# Side-chain substitutions in a minibinder against the SKAP1 PH domain

A binder at this site on the PH domain of human Src kinase-associated phosphoprotein 1 (SKAP1) faces two kinds of chemistry at once. The strands expose leucines and aromatic rings, which favor being covered, while the surrounding lysines, arginines and aspartate need water or a polar partner.

Target sequence: NVIKQGYLEKKSKDHSFFGSEWQKRWCVVSRGLFYYYANEKSKQPKGTFLIKGYGVRMAPHLRRDSKKESCFELTSQDRRSYEFTATSPAEARDWVDQISFLLK

Starting minibinder, 81 residues: SEKARQVRRFKRRHLRLIERLVFYPSPRLARIMDSLGQMIDRVDDEGPDTASEETLAEIERRLEEAERGIEEQERRERAAQ

Structure prediction before any mutation:
Amino acid sequence: NVIKQGYLEKKSKDHSFFGSEWQKRWCVVSRGLFYYYANEKSKQPKGTFLIKGYGVRMAPHLRRDSKKESCFELTSQDRRSYEFTATSPAEARDWVDQISFLLK
Amino acid sequence: SEKARQVRRFKRRHLRLIERLVFYPSPRLARIMDSLGQMIDRVDDEGPDTASEETLAEIERRLEEAERGIEEQERRERAAQ
Repeated sequence: NVIKQGYLEKKSKDHSFFGSEWQKRWCVVSRGLFYYYANEKSKQPKGTFLIKGYGVRMAPHLRRDSKKESCFELTSQDRRSYEFTATSPAEARDWVDQISFLLK
Repeated sequence: SEKARQVRRFKRRHLRLIERLVFYPSPRLARIMDSLGQMIDRVDDEGPDTASEETLAEIERRLEEAERGIEEQERRERAAQ
């Protein structure tokens, strides 16, 4: 029961020697979970997290370039943050709206 | 490789556990699952064959610990219903 899916760029959070960077991920929101895959054809998600307990909002502060209006984030007081860039500002707002609705 | 297969198994176990948490949410267990997912993701990104046996054993231990915690949470919530 997929609520929304599509390609997003996801910001890396690991301790990579190369630092943070944006990586393309196939993202799926379904049944209270956020899944992200390397691509649409991947059989196993690269990662998954429970959406409950997060807030979601547009996040233009994440970038300084022309894509800043396409950014959104999920944040929590006591869990790691997730940062995304959508394909357009309208798409980012749709992701925010859909996830916000699930969190009510 | 054997380590790559092991990491794929870790990812499947992690996913199945977090799916169970949806039904009986716990903020503490959610944080544990987030941390564990990050650990597994890091090993996968760096290449499973570069991981030490000690690192892989630690991931397994933490998966077992998380599973026990989720089982306890499920038991508590079912008893309360």

In the starting design, helix 1 lay across the target's Leu33, Tyr35 and Thr48 to Leu50, while helix 2 faced its Lys46 and the loop from Asp78 to Arg80. Each variant was compared with the parent sequence, meaning the best design up to that point. All structures were predicted, and every outcome came from comparing computed interfaces rather than from measurement.

## D34H

The D34H variant lost a great deal of predicted affinity. Asp34, on binder helix 2, had formed a salt bridge with target Arg79. Histidine lay against the target's Arg79, Arg80 and Tyr82 instead. Being mostly neutral, it probably could not replace a negative charge beside these arginines, even though it touched more of the target.

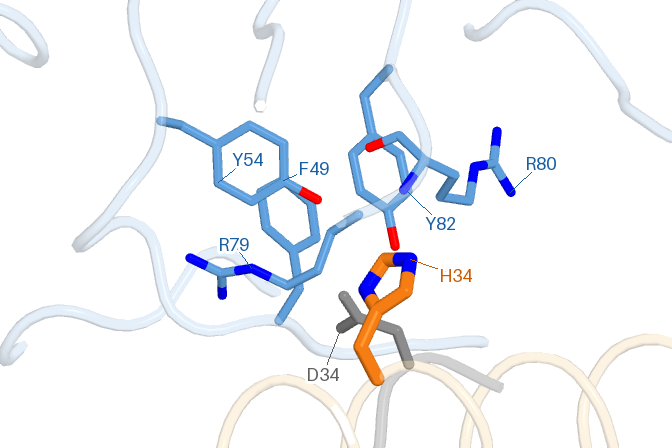
D34H near target Arg79, Arg80 and Tyr82, with the old side chain in gray, the new one in orange and target residues in blue. In every panel, a dashed line is a polar contact in that particular model; some don't hold up in repeat predictions, and the text doesn't count them.

## V22W

When the binder took on V22W, the result was essentially no change in predicted binding. Val22, on helix 1, had rested on target Leu33 and Leu50. Tryptophan kept Leu50 but traded Leu33 for the target's Arg31 and Gly32, hydrogen bonding to the backbone of that arginine. Binder Ile18 also lost touch with target Phe49. Gains and losses apparently cancelled, and valine stayed.

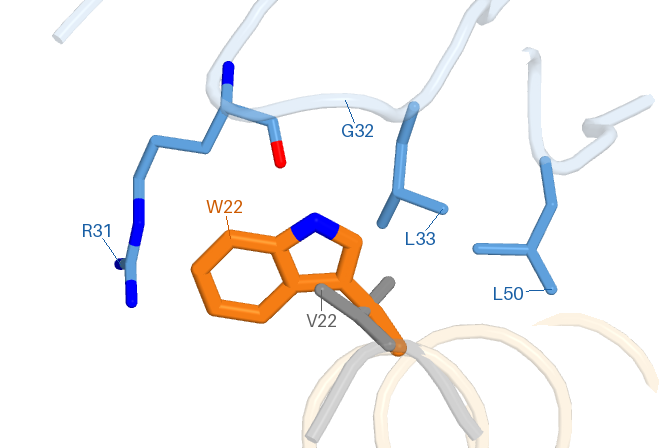
V22W beside target Arg31, Gly32, Leu33 and Leu50.

## K11Y

Engineered into the parent sequence, K11Y loosened predicted binding. Lys11, on helix 1, had leaned on target Gln44 while sitting near the like charge of target Lys46. Tyrosine removed that repulsion and both touched and hydrogen bonded to Lys46, but it gave up Gln44. That lost contact, or the bulk of the ring, may have outweighed the benefits.

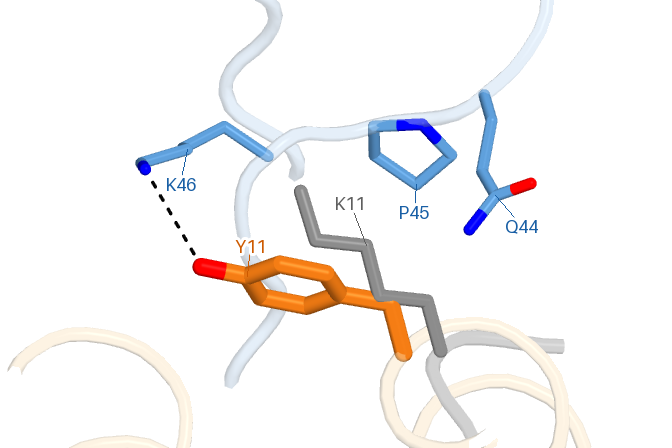
K11Y with target Gln44, Pro45 and Lys46.

## Y24L

The Y24L variant gained predicted affinity and became the parent sequence. Position 24 sat in a binder loop, where neither tyrosine nor leucine made lasting contact with the target. Its neighbor Pro25 stopped touching target Lys52, but the contacts did not explain the gain.

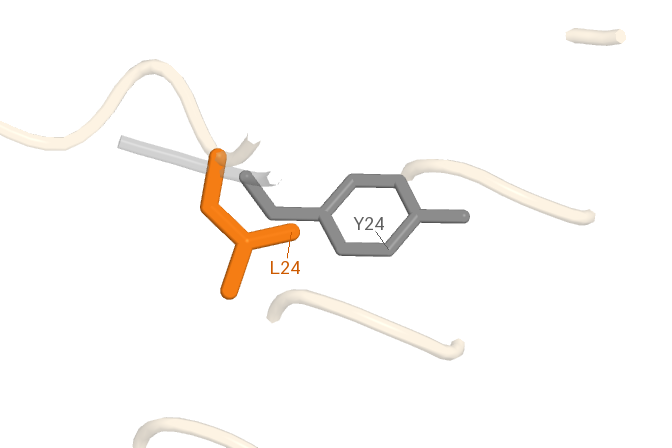
Y24L, with no target residue near enough to be drawn.

## D34E in the Y24L background

Giving the binder D34E led to a loss of modelled binding. Glutamate kept the charge but, being one methylene longer, exchanged the salt bridge with target Arg79 for a hydrogen bond to target Tyr82, while lying against Arg79, Arg80 and Tyr82. In this background, the shorter aspartate seemed to place its carboxylate better.

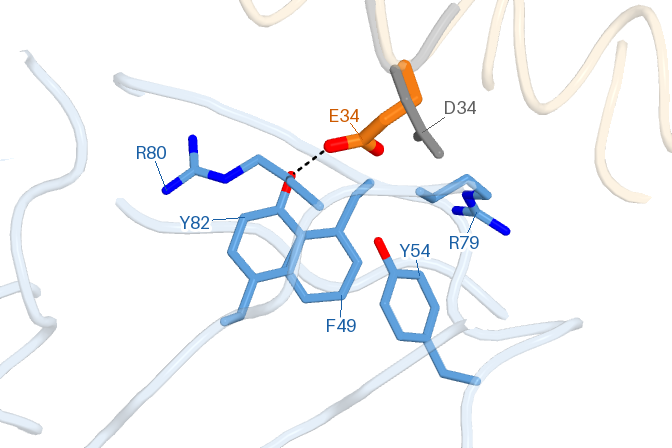
D34E among target Phe49, Tyr54, Arg79, Arg80 and Tyr82.

## I18L

Built into the parent sequence, I18L tightened predicted binding and was carried forward, giving Y24L+I18L. Ile18, on helix 1, had touched target Leu33, Thr48, Phe49 and Leu50, whereas leucine kept only Leu33 and Thr48.

Along the same helix, Arg8 settled against target Gln44, Lys11 hydrogen bonded to the backbone of target Lys46, and Leu21 reached target Leu50. Binder Leu15 and Glu19 drew away from target Pro45 and Leu33, respectively. Leucine branches farther from the backbone than isoleucine and suits helices better, so it may have let helix 1 sit more comfortably on the strands.

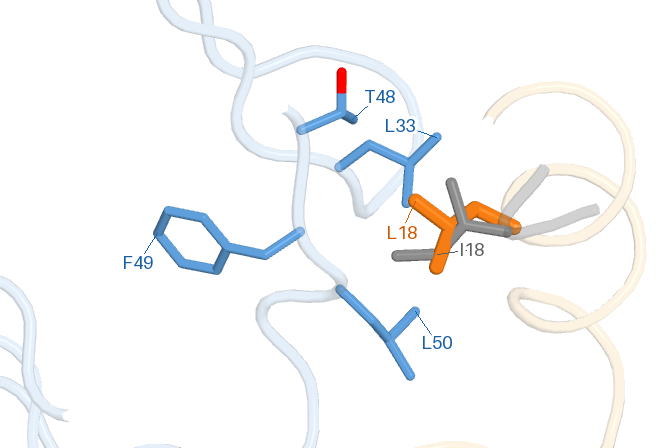
I18L against target Leu33, Thr48, Phe49 and Leu50.

## L18Y

The L18Y variant suffered a large drop in predicted affinity. Tyrosine kept leucine's contacts with target Leu33 and Thr48 and extended to Phe49 and Leu50. A rigid ring with a polar hydroxyl was probably more than this space could comfortably hold.

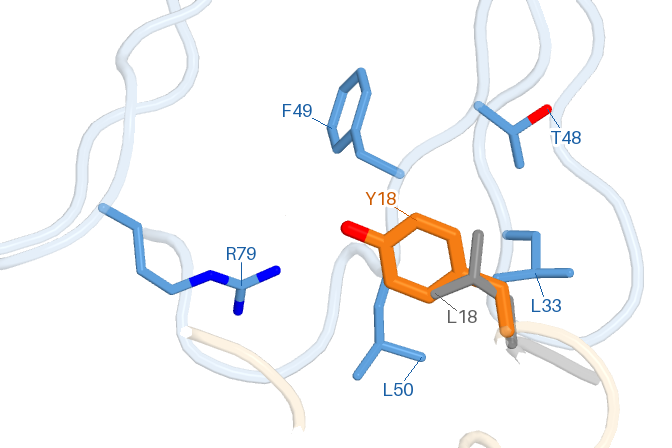
L18Y with target Leu33, Thr48, Phe49, Leu50 and Arg79.

## L15F

With L15F in the binder, the predicted result was weaker binding. Leu15, on helix 1, had nestled against target Tyr35 and Thr48, and phenylalanine swapped Thr48 for Leu33. Binder Val22 and Leu24 gained backbone hydrogen bonds to target Lys52, but binder Arg8 lost its backbone bond to target Gln44, and binder Asp44 its salt bridge with target Lys46. The larger ring may have favored one end of the interface at the other's expense.

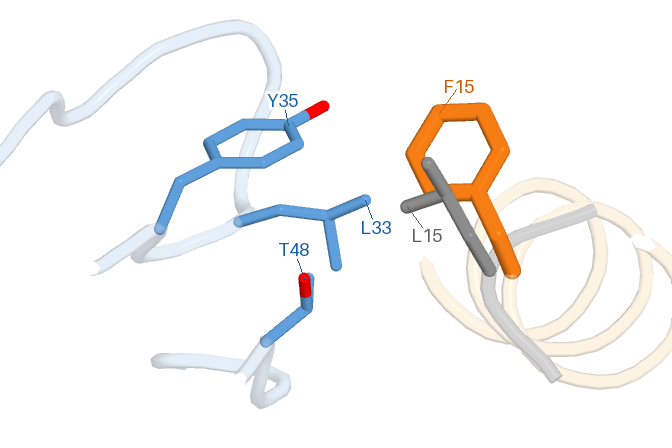
L15F beside target Leu33, Tyr35 and Thr48.

## L18P

Introduced into the parent sequence, L18P sharply loosened computed binding. Leucine had rested on target Leu33 and Thr48, but the proline variant could not be placed reliably on the target, so its contacts were unknown. Proline lacks the amide hydrogen needed for helical hydrogen bonding and probably disrupted helix 1.

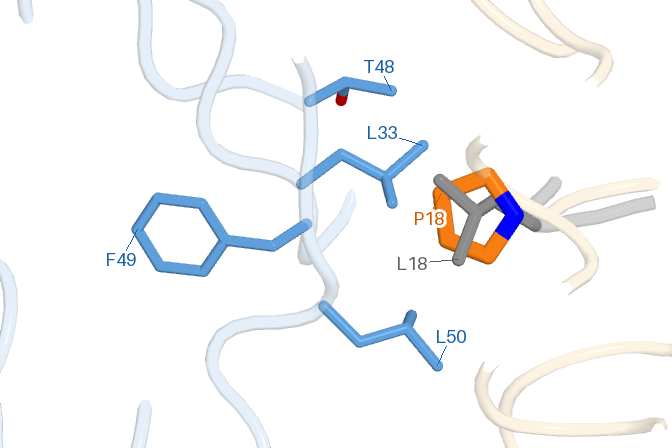
L18P with target Leu33, Thr48, Phe49 and Leu50.

## L18F

The L18F variant lost predicted affinity by a wide margin. Like tyrosine, phenylalanine added target Phe49 and Leu50 to leucine's contacts. Binder Arg8 and Asp34 also lost their packing against target Gln44 and Arg79, respectively. Since this ring had no hydroxyl, aromatic bulk looked like the problem common to both variants.

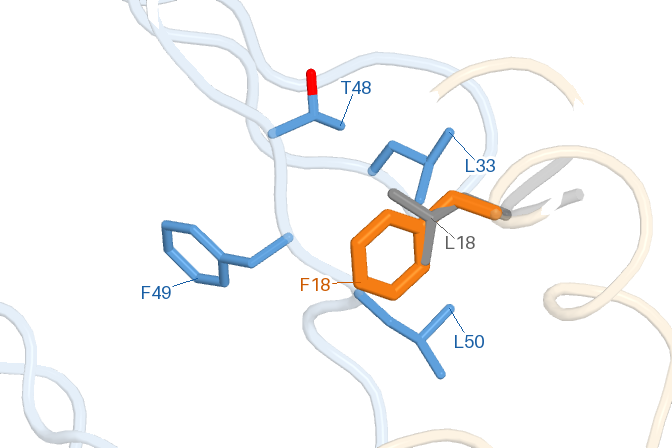
L18F against target Leu33, Thr48, Phe49 and Leu50.

## E19R

Taking on E19R left the binder's predicted binding about the same, and glutamate was retained. Both side chains only grazed target Leu33 and Tyr35 from helix 1, which probably explained why even a charge reversal mattered so little.

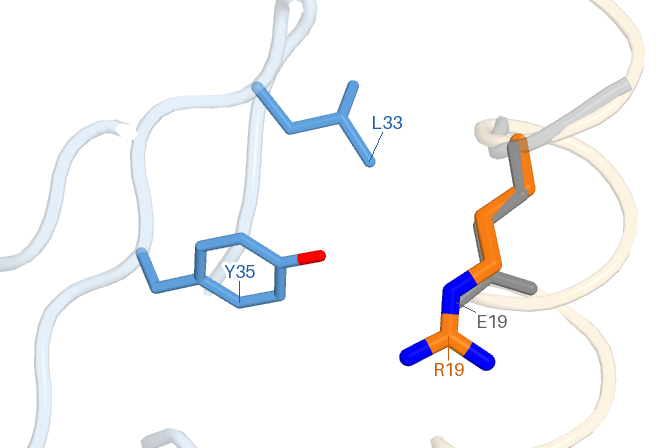
E19R near target Leu33 and Tyr35.

## D41E

Placed in the parent sequence, D41E strengthened predicted binding, making Y24L+I18L+D41E the new parent. Asp41, on helix 2, had only brushed target Tyr36, Lys46 and Arg80. Glutamate lay against Tyr36 and Lys46 and hydrogen bonded to the tyrosine, suggesting that the extra methylene supplied the missing reach.

Elsewhere, binder Val22 gained a backbone hydrogen bond to target Lys52, and binder Ala30 met target Arg79 as Asp34 stopped packing against it. Target Lys46 lost its backbone hydrogen bond with binder Lys11 and its salt bridge with binder Asp44.

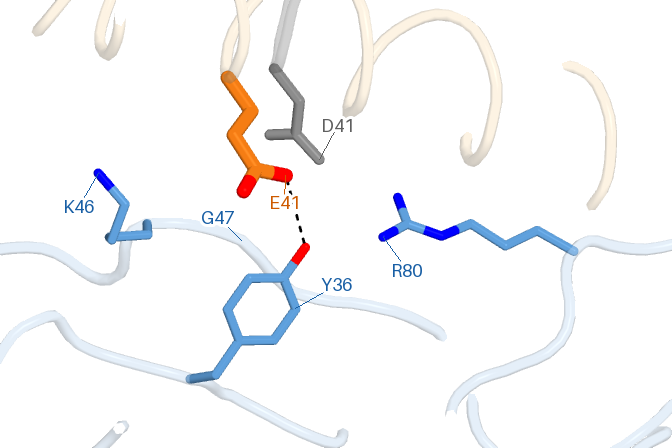
D41E with target Tyr36, Lys46, Gly47 and Arg80.

## L18D

The L18D variant had far lower predicted affinity. The binder shifted on the target, and Asp18 formed a salt bridge with target Arg79 in place of leucine's contacts with Leu33 and Thr48. Binder Glu19, Val22 and Ala30 now leaned on target Leu50, Lys52 and Asp78, respectively. Meanwhile, target Gln44 lost its hydrogen bond with binder Arg8 and its contact with Lys11, and binder Leu15 left target Tyr35. The cost of burying a charge on a largely nonpolar patch likely drove the rearrangement.

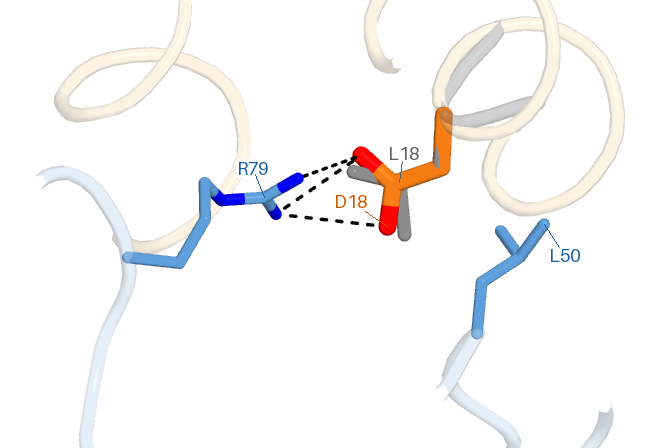
L18D near target Leu50 and Arg79, with the old binder superimposed on the new pose.

## R31L

When the binder carried R31L, modelled binding hardly changed, and the substitution was not kept. Binder Arg31, on helix 2, had formed a salt bridge with target Asp78. Leucine still touched Asp78 and also reached Arg79, while binder Ala30 left that arginine and binder Val22 lost its backbone bond to target Lys52. The salt bridge appeared replaceable by nonpolar contact.

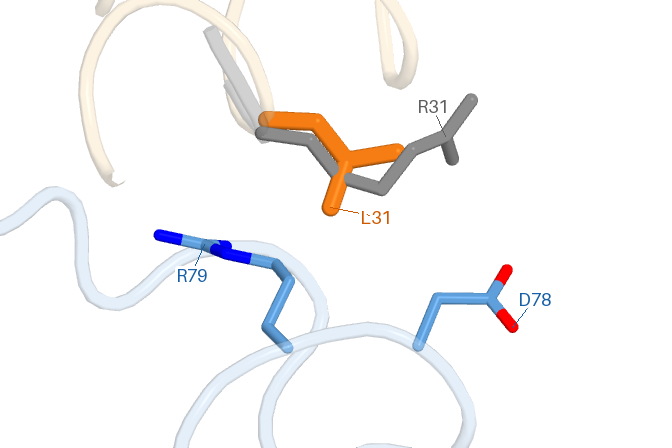
R31L beside target Asp78 and Arg79.

## K11T

Engineered into the parent sequence, K11T preserved predicted binding but was not carried forward. Threonine gave up lysine's hydrogen bond to the backbone of target Pro45 yet stayed against Gln44. Binder Asp44 regained its salt bridge with target Lys46, and binder Val22 lost its backbone bond to target Lys52. Taken with K11Y, this suggested that contact with Gln44 mattered more than charge here.

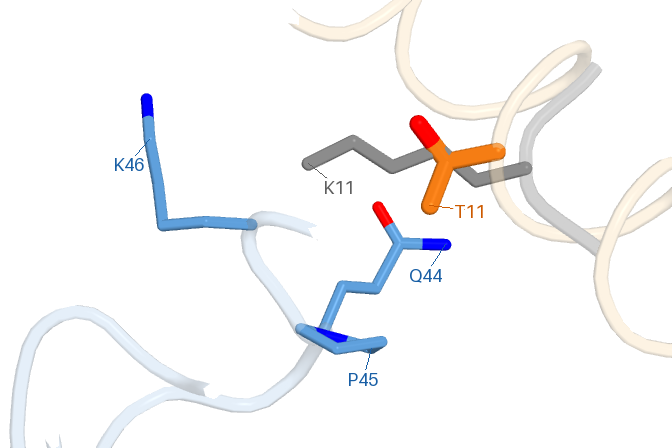
K11T with target Gln44, Pro45 and Lys46.

## D34E in the Y24L+I18L+D41E background

This D34E variant kept roughly the parent's predicted affinity, so aspartate stayed. Glutamate again traded the salt bridge with target Arg79 for a hydrogen bond to Tyr82 and contact with Arg79, Arg80 and Tyr82. Its contacts did not reveal why the earlier penalty had disappeared, but the effect evidently depended on the rest of the binder.

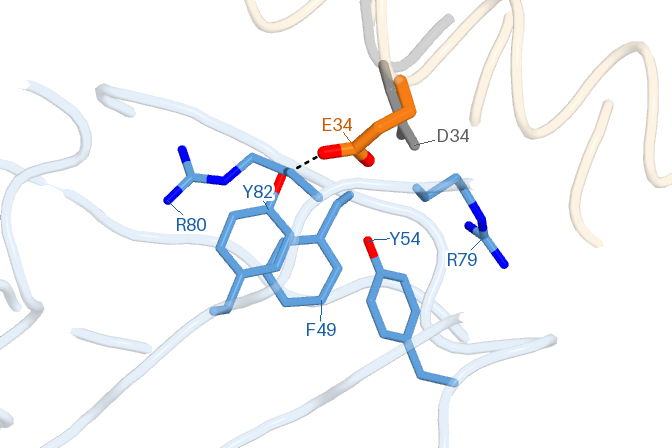
D34E near target Phe49, Tyr54, Arg79, Arg80 and Tyr82.

## What this target wants from a binder

The best design was Y24L+I18L+D41E, which had a confidently modelled interface and was predicted to bind far better than the start.

Final sequence: SEKARQVRRFKRRHLRLLERLVFLPSPRLARIMDSLGQMIERVDDEGPDTASEETLAEIERRLEEAERGIEEQERRERAAQ

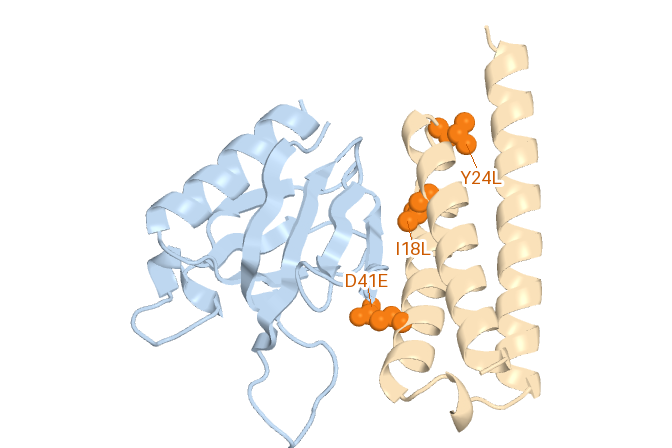
The final complex, with the target in pale blue, the binder in pale orange and the Y24L+I18L+D41E side chains as orange spheres.

On helix 1, the predictions favored an aliphatic face: Leu15 on target Tyr35, Leu18 on target Leu33 and Thr48, and Leu21 and Val22 around target Leu50. Position 18 was especially selective, with leucine ahead of isoleucine and far ahead of tyrosine, phenylalanine, proline and aspartate. Binder Arg8 and Lys11 held target Gln44, and threonine served equally well at 11. The aromatic rings tried at 11 and 15 were disfavored, whereas tryptophan was tolerated at 22.

On helix 2, the predictions favored acids of suitable length. Glutamate at 41 reached target Tyr36 and Lys46, alongside the salt bridge from binder Asp45 to that lysine. At 34, facing target Arg79, aspartate was the safest choice, glutamate at best matched it, and histidine was the one to avoid. Binder positions 19 and 31 tolerated changes in charge, and the preference for leucine at 24 showed that a loop residue could influence predicted binding without steadily touching the target.